# Designing an antibody against a DUF2533 family protein

The target was a DUF2533 family protein, or possibly one domain of it, from Paenibacillus thalictri. Its binding site combined helical surfaces with a loop. Every structure, and every gain, loss or tie described here, was computed rather than measured.

Target: MDVRQAITDHTKKMNQHLEQFVELDALREQAIEKAIASCKAGQPFTVDEINRYTQLINEHAKQGISPLRKFVSAQMVEEFASR

Starting antibody Fv: VH: QVQLQESGPGLVKPSETLSLTCAVSGYSIISLKILGWIRQPPGKGLEWIGSIYNGAYISYNPSLKSRVTISVDTSKNQFSLKLSSVTAADTAVYYCAGVTETDPRRRNWGQGTLVTVSS VL: QSVLTQPPSVSAAPGQKVTISCSGSSSIVGFTFISWYQQLPGTAPKKLIYDDTKRLSGIPDRFSGSKSGTSATLGITGLQTGDEADYYCGTIKLGGKLVFGGGTKLEIK

Predicted structure:
Amino acid sequence: MDVRQAITDHTKKMNQHLEQFVELDALREQAIEKAIASCKAGQPFTVDEINRYTQLINEHAKQGISPLRKFVSAQMVEEFASR
Amino acid sequence: QVQLQESGPGLVKPSETLSLTCAVSGYSIISLKILGWIRQPPGKGLEWIGSIYNGAYISYNPSLKSRVTISVDTSKNQFSLKLSSVTAADTAVYYCAGVTETDPRRRNWGQGTLVTVSS
Amino acid sequence: QSVLTQPPSVSAAPGQKVTISCSGSSSIVGFTFISWYQQLPGTAPKKLIYDDTKRLSGIPDRFSGSKSGTSATLGITGLQTGDEADYYCGTIKLGGKLVFGGGTKLEIK
């Protein structure tokens, strides 16, 4: 294996890892926005989708170096919806 | 122990390009988890400029993205900042910073270097 | 203007307690991990707190972080004259983007 190709492959793998985090984090953000909008409208909401993505983000971080996200409670959603 | 040191011209003319280098010692730059630049105008707060994550993924402050380039020279164990088309608003202390693989919770800062944009 | 809002200054006497708030949108404060930094005069910032509440090694336990609702808080008890500094909150936004609060000047009087 060419050493230059091995370095290029390593760089590609690190980029893909960060790009996968960014994709998961964007989906989590969309779920947060949806929960806040439902809460503001006086409609039922859940944090389950938010926390499913949170769990996926944090499991992803075990396989490489990427940021962690915190789990979300219904109270956190309610507090931001009342702002 | 990892040490970072900024270098470059302290005075840059308006419309020109600000160019700084961060020399990394005591640690290999390819083992740094995060490399980045932060600036602080005199008497003001911290502003993140951009970072290289895992030596590959680059993220910039959207307000600066059109004018900023961060790059790495692994052979010199250095990374750099270029900020084009500067104005007086770009006068600041510029810090380089790094996060090591062995202590990823700590950000290691250079001492900072003042860059003044003036005619 | 910073997306993380901090009071511009706080003051207290030696030995007293002070709190510094950091507030912002749900995507900035409520649903991310907050770090706190101390910047002594003429020096680079130093991280004190990570993951909302956890102290870095070597940071005295009189520094504490907490989060309640839409706001994160740095608490400092037993104030010493050496604590006079600027304090920043910070977090990582979507896309790996680092964001700092506007900073709070702590004056010891």

Residues are numbered sequentially along each chain; "heavy" and "light" denote the antibody's chains. Initially, the heavy chain lay against target Leu18 and Ile65, while the light chain covered the target loop from Pro67 to Val72 and neighbouring helices. Each step altered the running best, beginning with this design.

## Step 1

Heavy Tyr53 to Phe was paired with heavy Tyr57 to Leu, both in CDR-H2. Both tyrosines touched target Leu18, and Tyr53 also hydrogen-bonded to the target Ile65 backbone. The variant ranked worse and could not be placed reliably. Phenylalanine lacks tyrosine's hydroxyl, so losing that bond may have contributed.

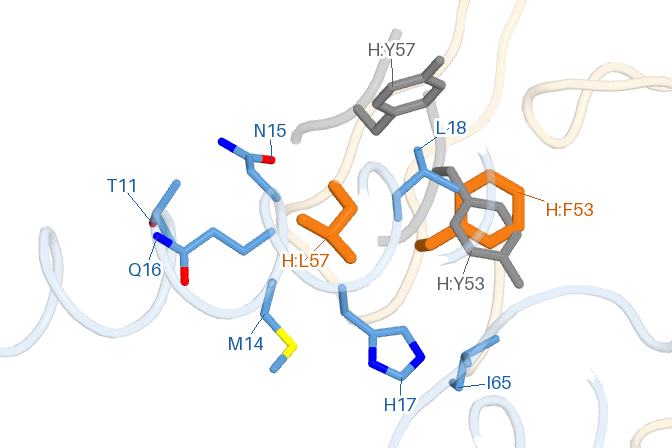
Heavy Tyr53 to Phe and Tyr57 to Leu near target Leu18 and Ile65, with old side chains gray, new ones orange and target residues blue. Here and below, any dashes link polar atoms that lie close in one sampled model; the text follows the consensus of the predictions, so the two can differ.

## Step 2

In CDR-L1, light Val29 to Tyr accompanied light Phe31 to Asp. Val29 had no lasting contact, whereas Phe31 nestled among target Ile32, Ile36, Val72, Met76 and Phe80. Computed binding went down, leaving the pose uncertain. A carboxylate probably suited this hydrophobic patch poorly.

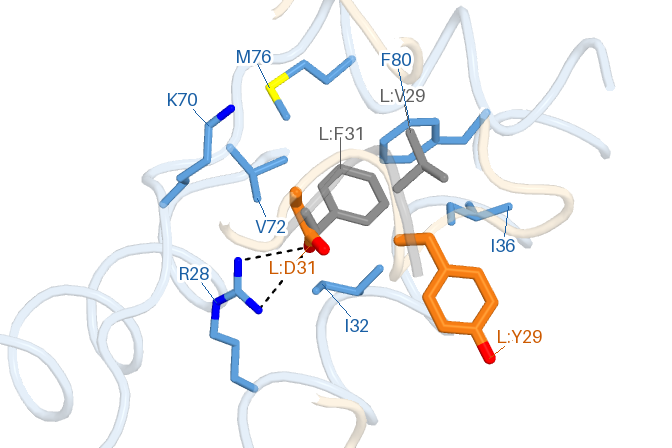
Light Val29 to Tyr and Phe31 to Asp, with target Ile32, Val72 and Phe80.

## Step 3

Light Gly30 to Glu came with light Gly95 to Phe in CDR-L3. Gly30 grazed target Lys70, Met76 and Phe80; Gly95 grazed target Val22. The design ranked worse, without a dependable pose. Either new side chain could have crowded the interface or strained its loop.

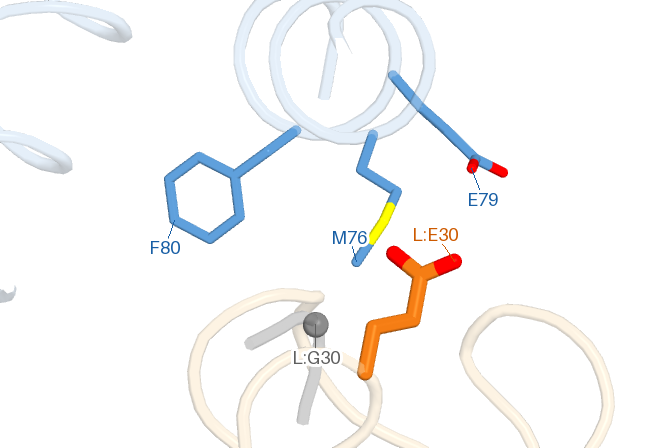
Light Gly30 to Glu beside target Met76, Glu79 and Phe80.

## Step 4

Heavy Lys33 to Met, in CDR-H1, joined light Phe31 to Asp. The lysine rested on target Ile65, and the phenylalanine occupied the hydrophobic patch. The modelled interface deteriorated, and no clear arrangement emerged. Aspartate, shared with step 2, was the likelier cause.

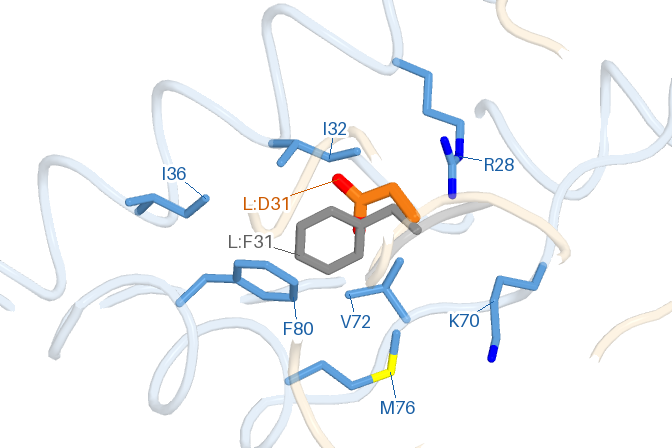
Light Phe31 to Asp, overlaid on the earlier pose near target Ile32 and Met76.

## Step 5

Light Ser26 to Leu and light Phe31 to Leu replaced residues that both touched target Phe80. The pair was expected to reduce affinity, and its placement was unresolved. Leucine is hydrophobic but may have filled the patch less fully than a ring.

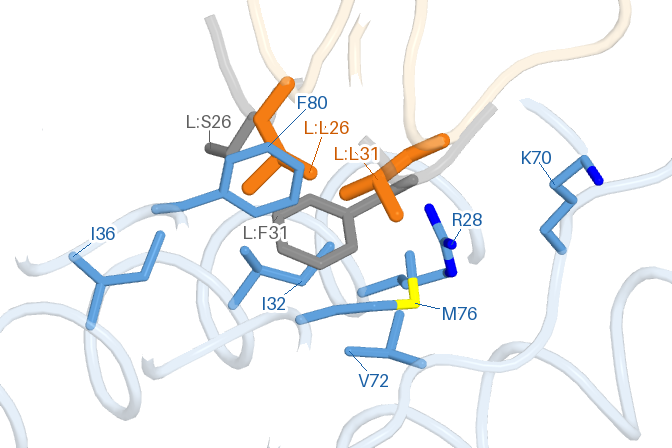
Light Ser26 to Leu and Phe31 to Leu near target Met76 and Phe80.

## Step 6

Heavy Tyr53 to Arg was combined with light Phe33 to Trp. Tyr53 contacted target Leu18 and Ile65, while Phe33 lay along target Leu68, Arg69 and Lys70. This variant ranked worse and lacked a credible pose. Charge beside hydrophobic residues, or extra bulk against the loop, might have been responsible.

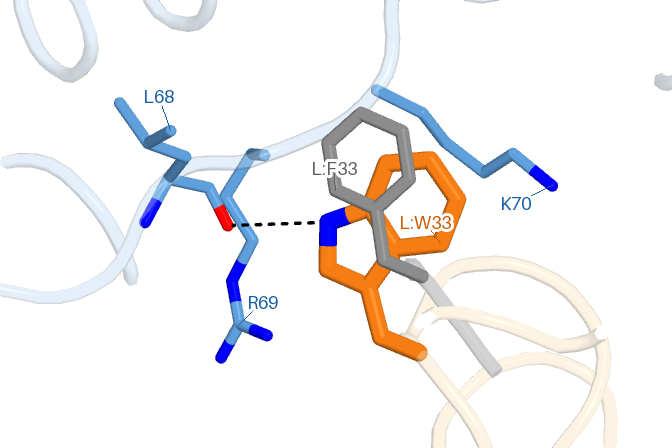
Light Phe33 to Trp beside target Leu68, Arg69 and Lys70.

## Step 7

The changes were heavy Asn54 to Trp and light Thr32 to Asp. Asn54 touched target Met14 and Leu18 and hydrogen-bonded to the Ile65 backbone; Thr32 brushed target Arg69 and Lys70. The ranking stayed about level, and the starting design was retained.

Trp54 packed against target His10, Met14 and Ile65 without the hydrogen bond, while Asp32 formed salt bridges with target Arg28 and Arg69. Gains and losses may have cancelled.

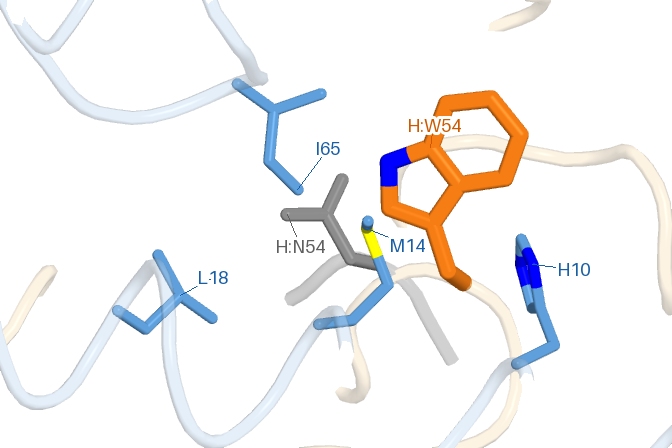
Heavy Asn54 to Trp among target His10, Met14, Leu18 and Ile65.

## Step 8

Light Phe33 to Glu accompanied light Ile92 to Thr. Phe33 covered the target loop, and Ile92 met its Pro67 and made a backbone hydrogen bond with Arg69. Computed binding fell, with no trustworthy pose. Although the loop was positively charged, it seemed to need nonpolar cover.

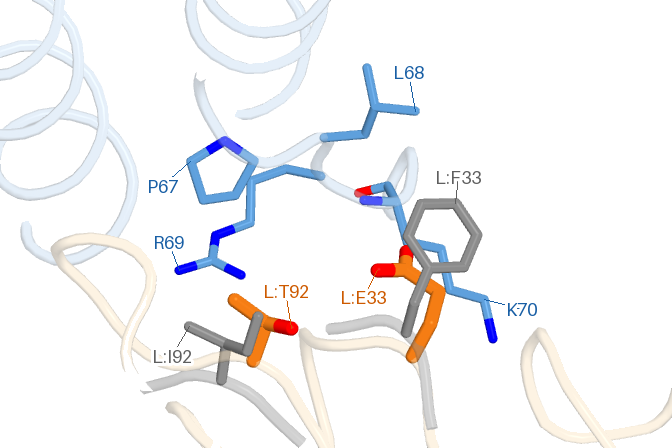
Light Phe33 to Glu and Ile92 to Thr along target Pro67 to Lys70.

## Step 9

Light Phe31 to Asn and light Phe33 to Tyr altered the rings on the hydrophobic patch and target loop, respectively. The modelled interface deteriorated, and the binding geometry was uncertain. Small, polar asparagine was a plausible cause, though tyrosine's hydroxyl could also have mattered.

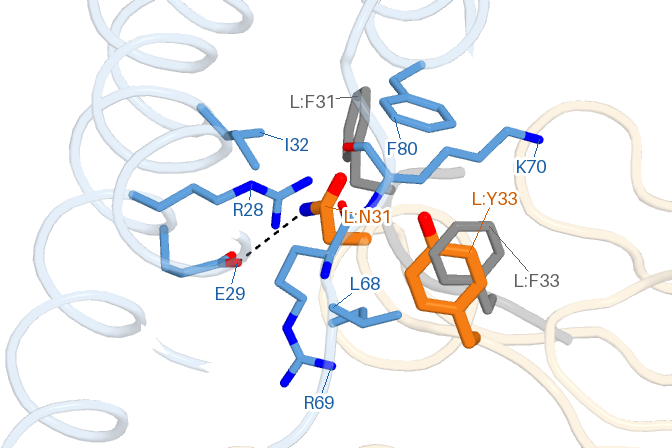
Light Phe31 to Asn and Phe33 to Tyr near target Ile32, Arg69 and Phe80.

## Step 10

Light Ser27 to Asp, at a position skimming target Glu29, was paired with light Phe31 to Leu in the patch. The result ranked worse and had no settled pose. Repulsion from Glu29 may have compounded the loss of the ring.

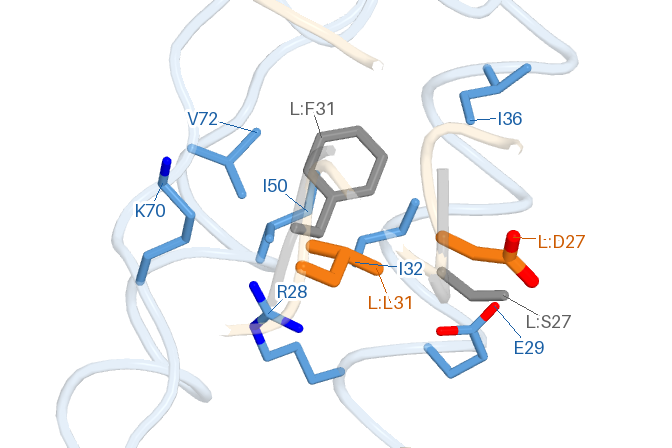
Light Ser27 to Asp and Phe31 to Leu, overlaid on the earlier pose near target Glu29 and Ile32.

## Step 11

Light Phe31 to Gln, in the patch, came with light Gly95 to Trp, at the edge of target Val22. These changes were expected to reduce affinity, and the complex was poorly defined. A polar amide in hydrophobic surroundings and bulk replacing glycine were both possible liabilities.

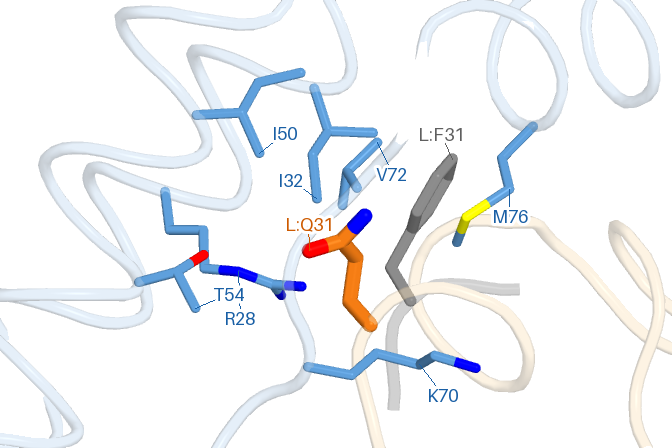
Light Phe31 to Gln, overlaid on the earlier pose near target Ile32, Val72 and Met76.

## Step 12

Heavy Tyr57 to Ser joined light Ile28 to Arg. Tyr57 leaned on target Leu18 and Glu19, while Ile28 had no consistent contact. The design ranked far better and became the running best.

Ser57 kept Leu18 and hydrogen-bonded to target Glu19 and the Asn15 backbone. Arg28 formed salt bridges with target Glu29 and Glu33, although light Gly24 and Ser26 lost their contacts. Matching that acidic helix probably helped, but the two contributions could not be separated.

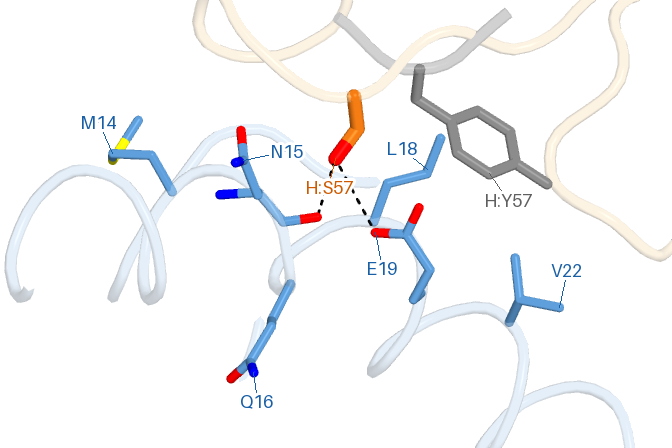
Heavy Tyr57 to Ser beside target Asn15, Leu18 and Glu19.

## Step 13

Light Gly30 to Pro was combined with light Thr32 to Leu. Gly30 grazed target Lys70 and Met76; Thr32 now touched target Arg69 and made a backbone hydrogen bond with Lys70. The modelled interface improved, and both changes were carried forward.

Pro30 gained a backbone hydrogen bond with target Lys70 and packed against Phe80, which light Arg28 also reached. Leu32 preserved threonine's contacts. Proline may have steadied CDR-L1 in a suitable shape.

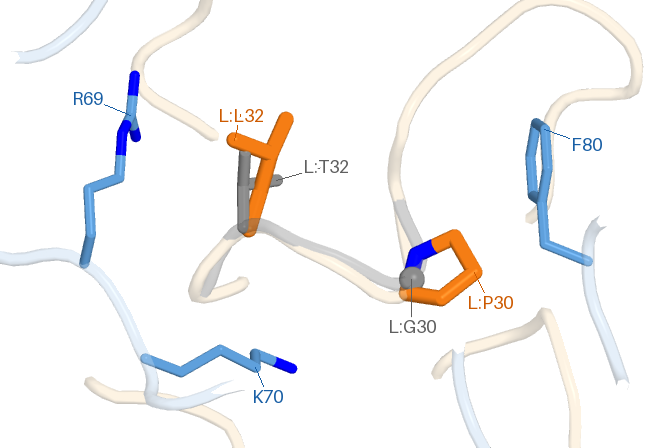
Light Gly30 to Pro and Thr32 to Leu near target Arg69, Lys70 and Phe80.

## Step 14

Heavy Ser57 to Ala accompanied light Phe31 to Tyr. Ser57 hydrogen-bonded to the target Asn15 backbone, and Phe31's patch now included target Val77. Computed binding dropped sharply.

Ala57 still touched target Asn15 and Leu18 but lost the bond, while Tyr31 lost target Val77 and Phe80. Removing a useful hydroxyl and adding one in hydrophobic surroundings could both have hurt.

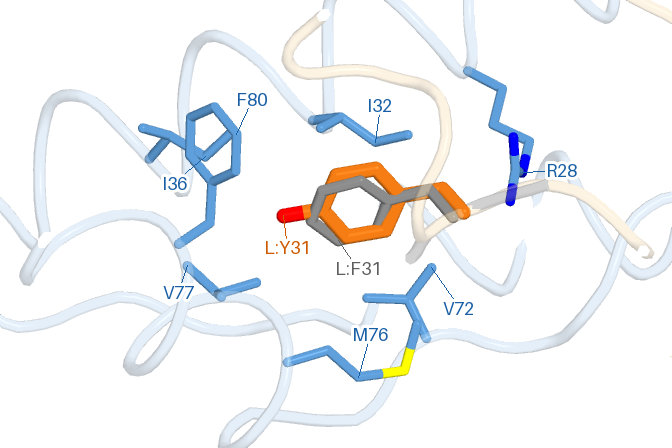
Light Phe31 to Tyr among target Ile32, Val77 and Phe80.

## Step 15

Heavy Asn54 to Tyr came with light Pro30 to Glu. Asn54 touched target Met14 and hydrogen-bonded to the Ile65 backbone; Pro30 engaged target Lys70 and Phe80. The variant ranked far worse.

Tyr54 left Ile65 for target His10, Thr11 and Met14. Glu30 gained a salt bridge with target Arg83 but lost the Lys70 bond. Since tryptophan at heavy 54 had been tolerated while touching Ile65, losing that residue entirely, or losing the proline, may have mattered.

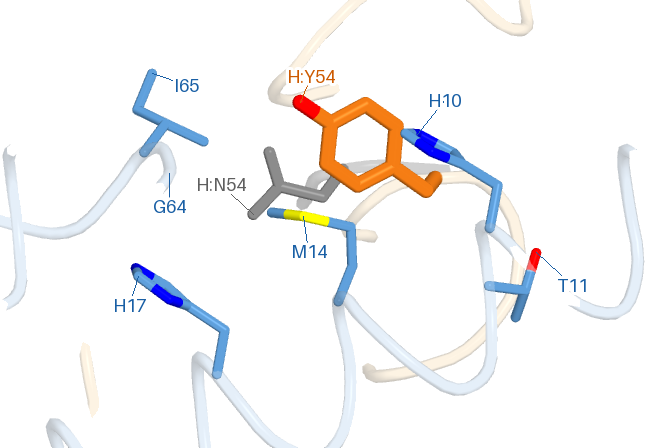
Heavy Asn54 to Tyr near target His10, Thr11, Met14 and Ile65.

## Step 16

Light Phe33 to His was paired with light Gly96 to Arg. Phe33 lay along target Leu68 to Lys70, and Gly96 brushed target Phe21 and Val22. The modelled interface deteriorated markedly.

His33 kept the same partners and Arg96 packed against Val22, so local contacts explained little. Farther away, heavy Ile34 lost target Ile65 and heavy Asn54 switched its hydrogen bond to target Met14, suggesting an unfavorable shift.

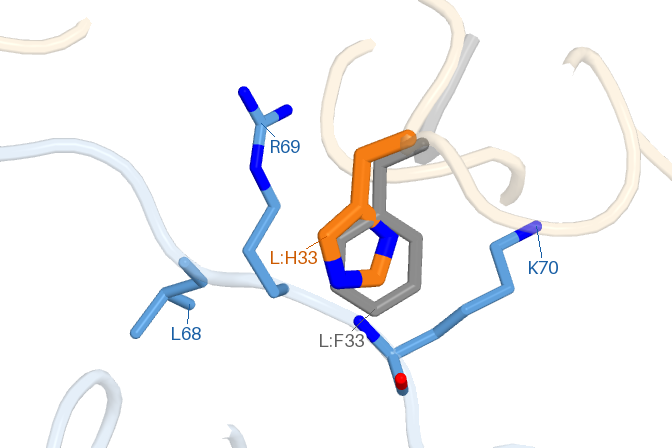
Light Phe33 to His against target Leu68, Arg69 and Lys70.

## Step 17

Light Phe31 to Leu joined light Lys93 to Pro. Phe31 spanned the patch and made a backbone hydrogen bond with target Arg28; Lys93 skimmed target Asp25 and Arg69. The pair was expected to reduce affinity greatly.

Pro93 gained a backbone hydrogen bond with Arg69, but Leu31 lost the Arg28 bond and target Ile32, Ile36 and Val77. Leucine appeared too small to span the patch.

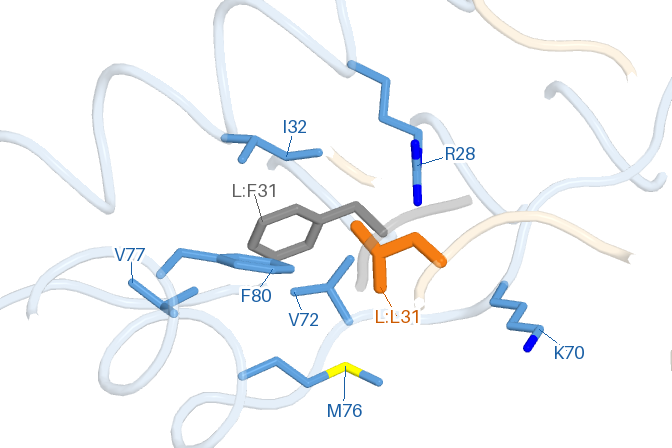
Light Phe31 to Leu among target Arg28, Ile32, Val77 and Phe80.

## Step 18

Heavy Ala56 to Glu accompanied heavy Pro104 to Arg in CDR-H3. Ala56 rested on target Asn15, and Pro104 grazed target Ile65. Computed binding went up, and both changes were kept.

Glu56 hydrogen-bonded to the target His17 backbone, while Arg104 bonded to the target Ala61 backbone and packed against Ile65. Longer side chains reaching the main chain probably outweighed heavy Ser57's lost bond to target Asn15.

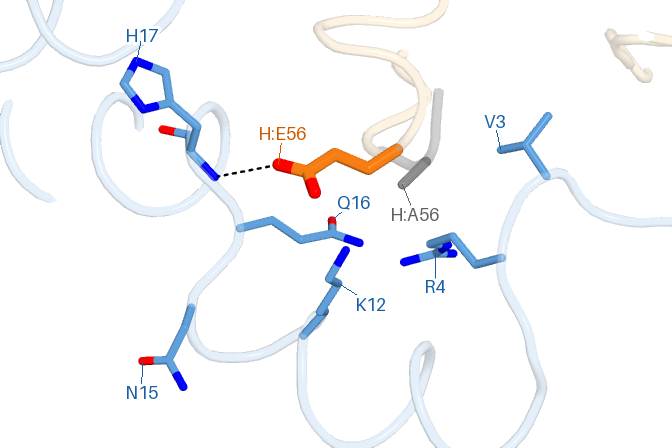
Heavy Ala56 to Glu near target Asn15, Gln16 and His17.

## The resulting design

The best design combined the changes from steps 12, 13 and 18. It ranked far better than the start, with a confidently predicted interface.

Final sequences: VH: QVQLQESGPGLVKPSETLSLTCAVSGYSIISLKILGWIRQPPGKGLEWIGSIYNGESISYNPSLKSRVTISVDTSKNQFSLKLSSVTAADTAVYYCAGVTETDRRRRNWGQGTLVTVSS VL: QSVLTQPPSVSAAPGQKVTISCSGSSSRVPFLFISWYQQLPGTAPKKLIYDDTKRLSGIPDRFSGSKSGTSATLGITGLQTGDEADYYCGTIKLGGKLVFGGGTKLEIK

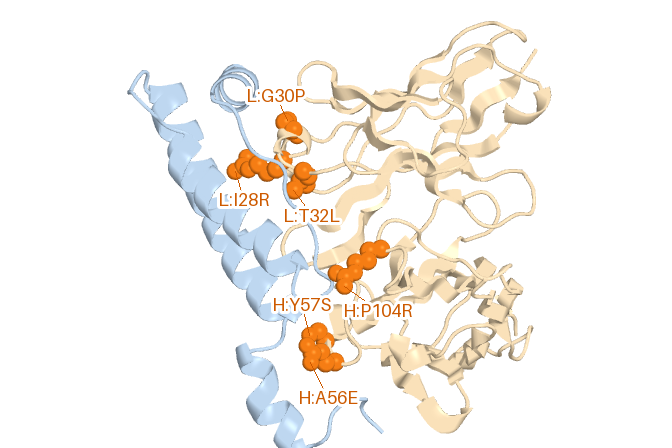
The final complex, with the target pale blue, the binder pale orange and changed side chains as orange spheres.

## What this target wants

Changes always came in pairs, so individual preferences remained inferences. The predictions most consistently favored phenylalanine at light 31, filling the target patch of Ile32, Ile36, Val72, Met76, Val77 and Phe80. Along the target's Pro67 to Lys70 loop, they favored nonpolar light Pro30, Leu32, Phe33 and Ile92, combining packing with backbone hydrogen bonds. Positively charged light Arg28 suited target Glu29 and Glu33.

On the heavy chain, the predictions favored Tyr53 against target Leu18, with Asn54, Glu56, Ser57 and Arg104 supplying hydrogen bonds around target Gln16, His17, Ala61 and Ile65. They argued against replacing either light-chain phenylalanine at 31 or 33, even conservatively, against glutamate at light 30, and against bulky side chains at light 95 or 96.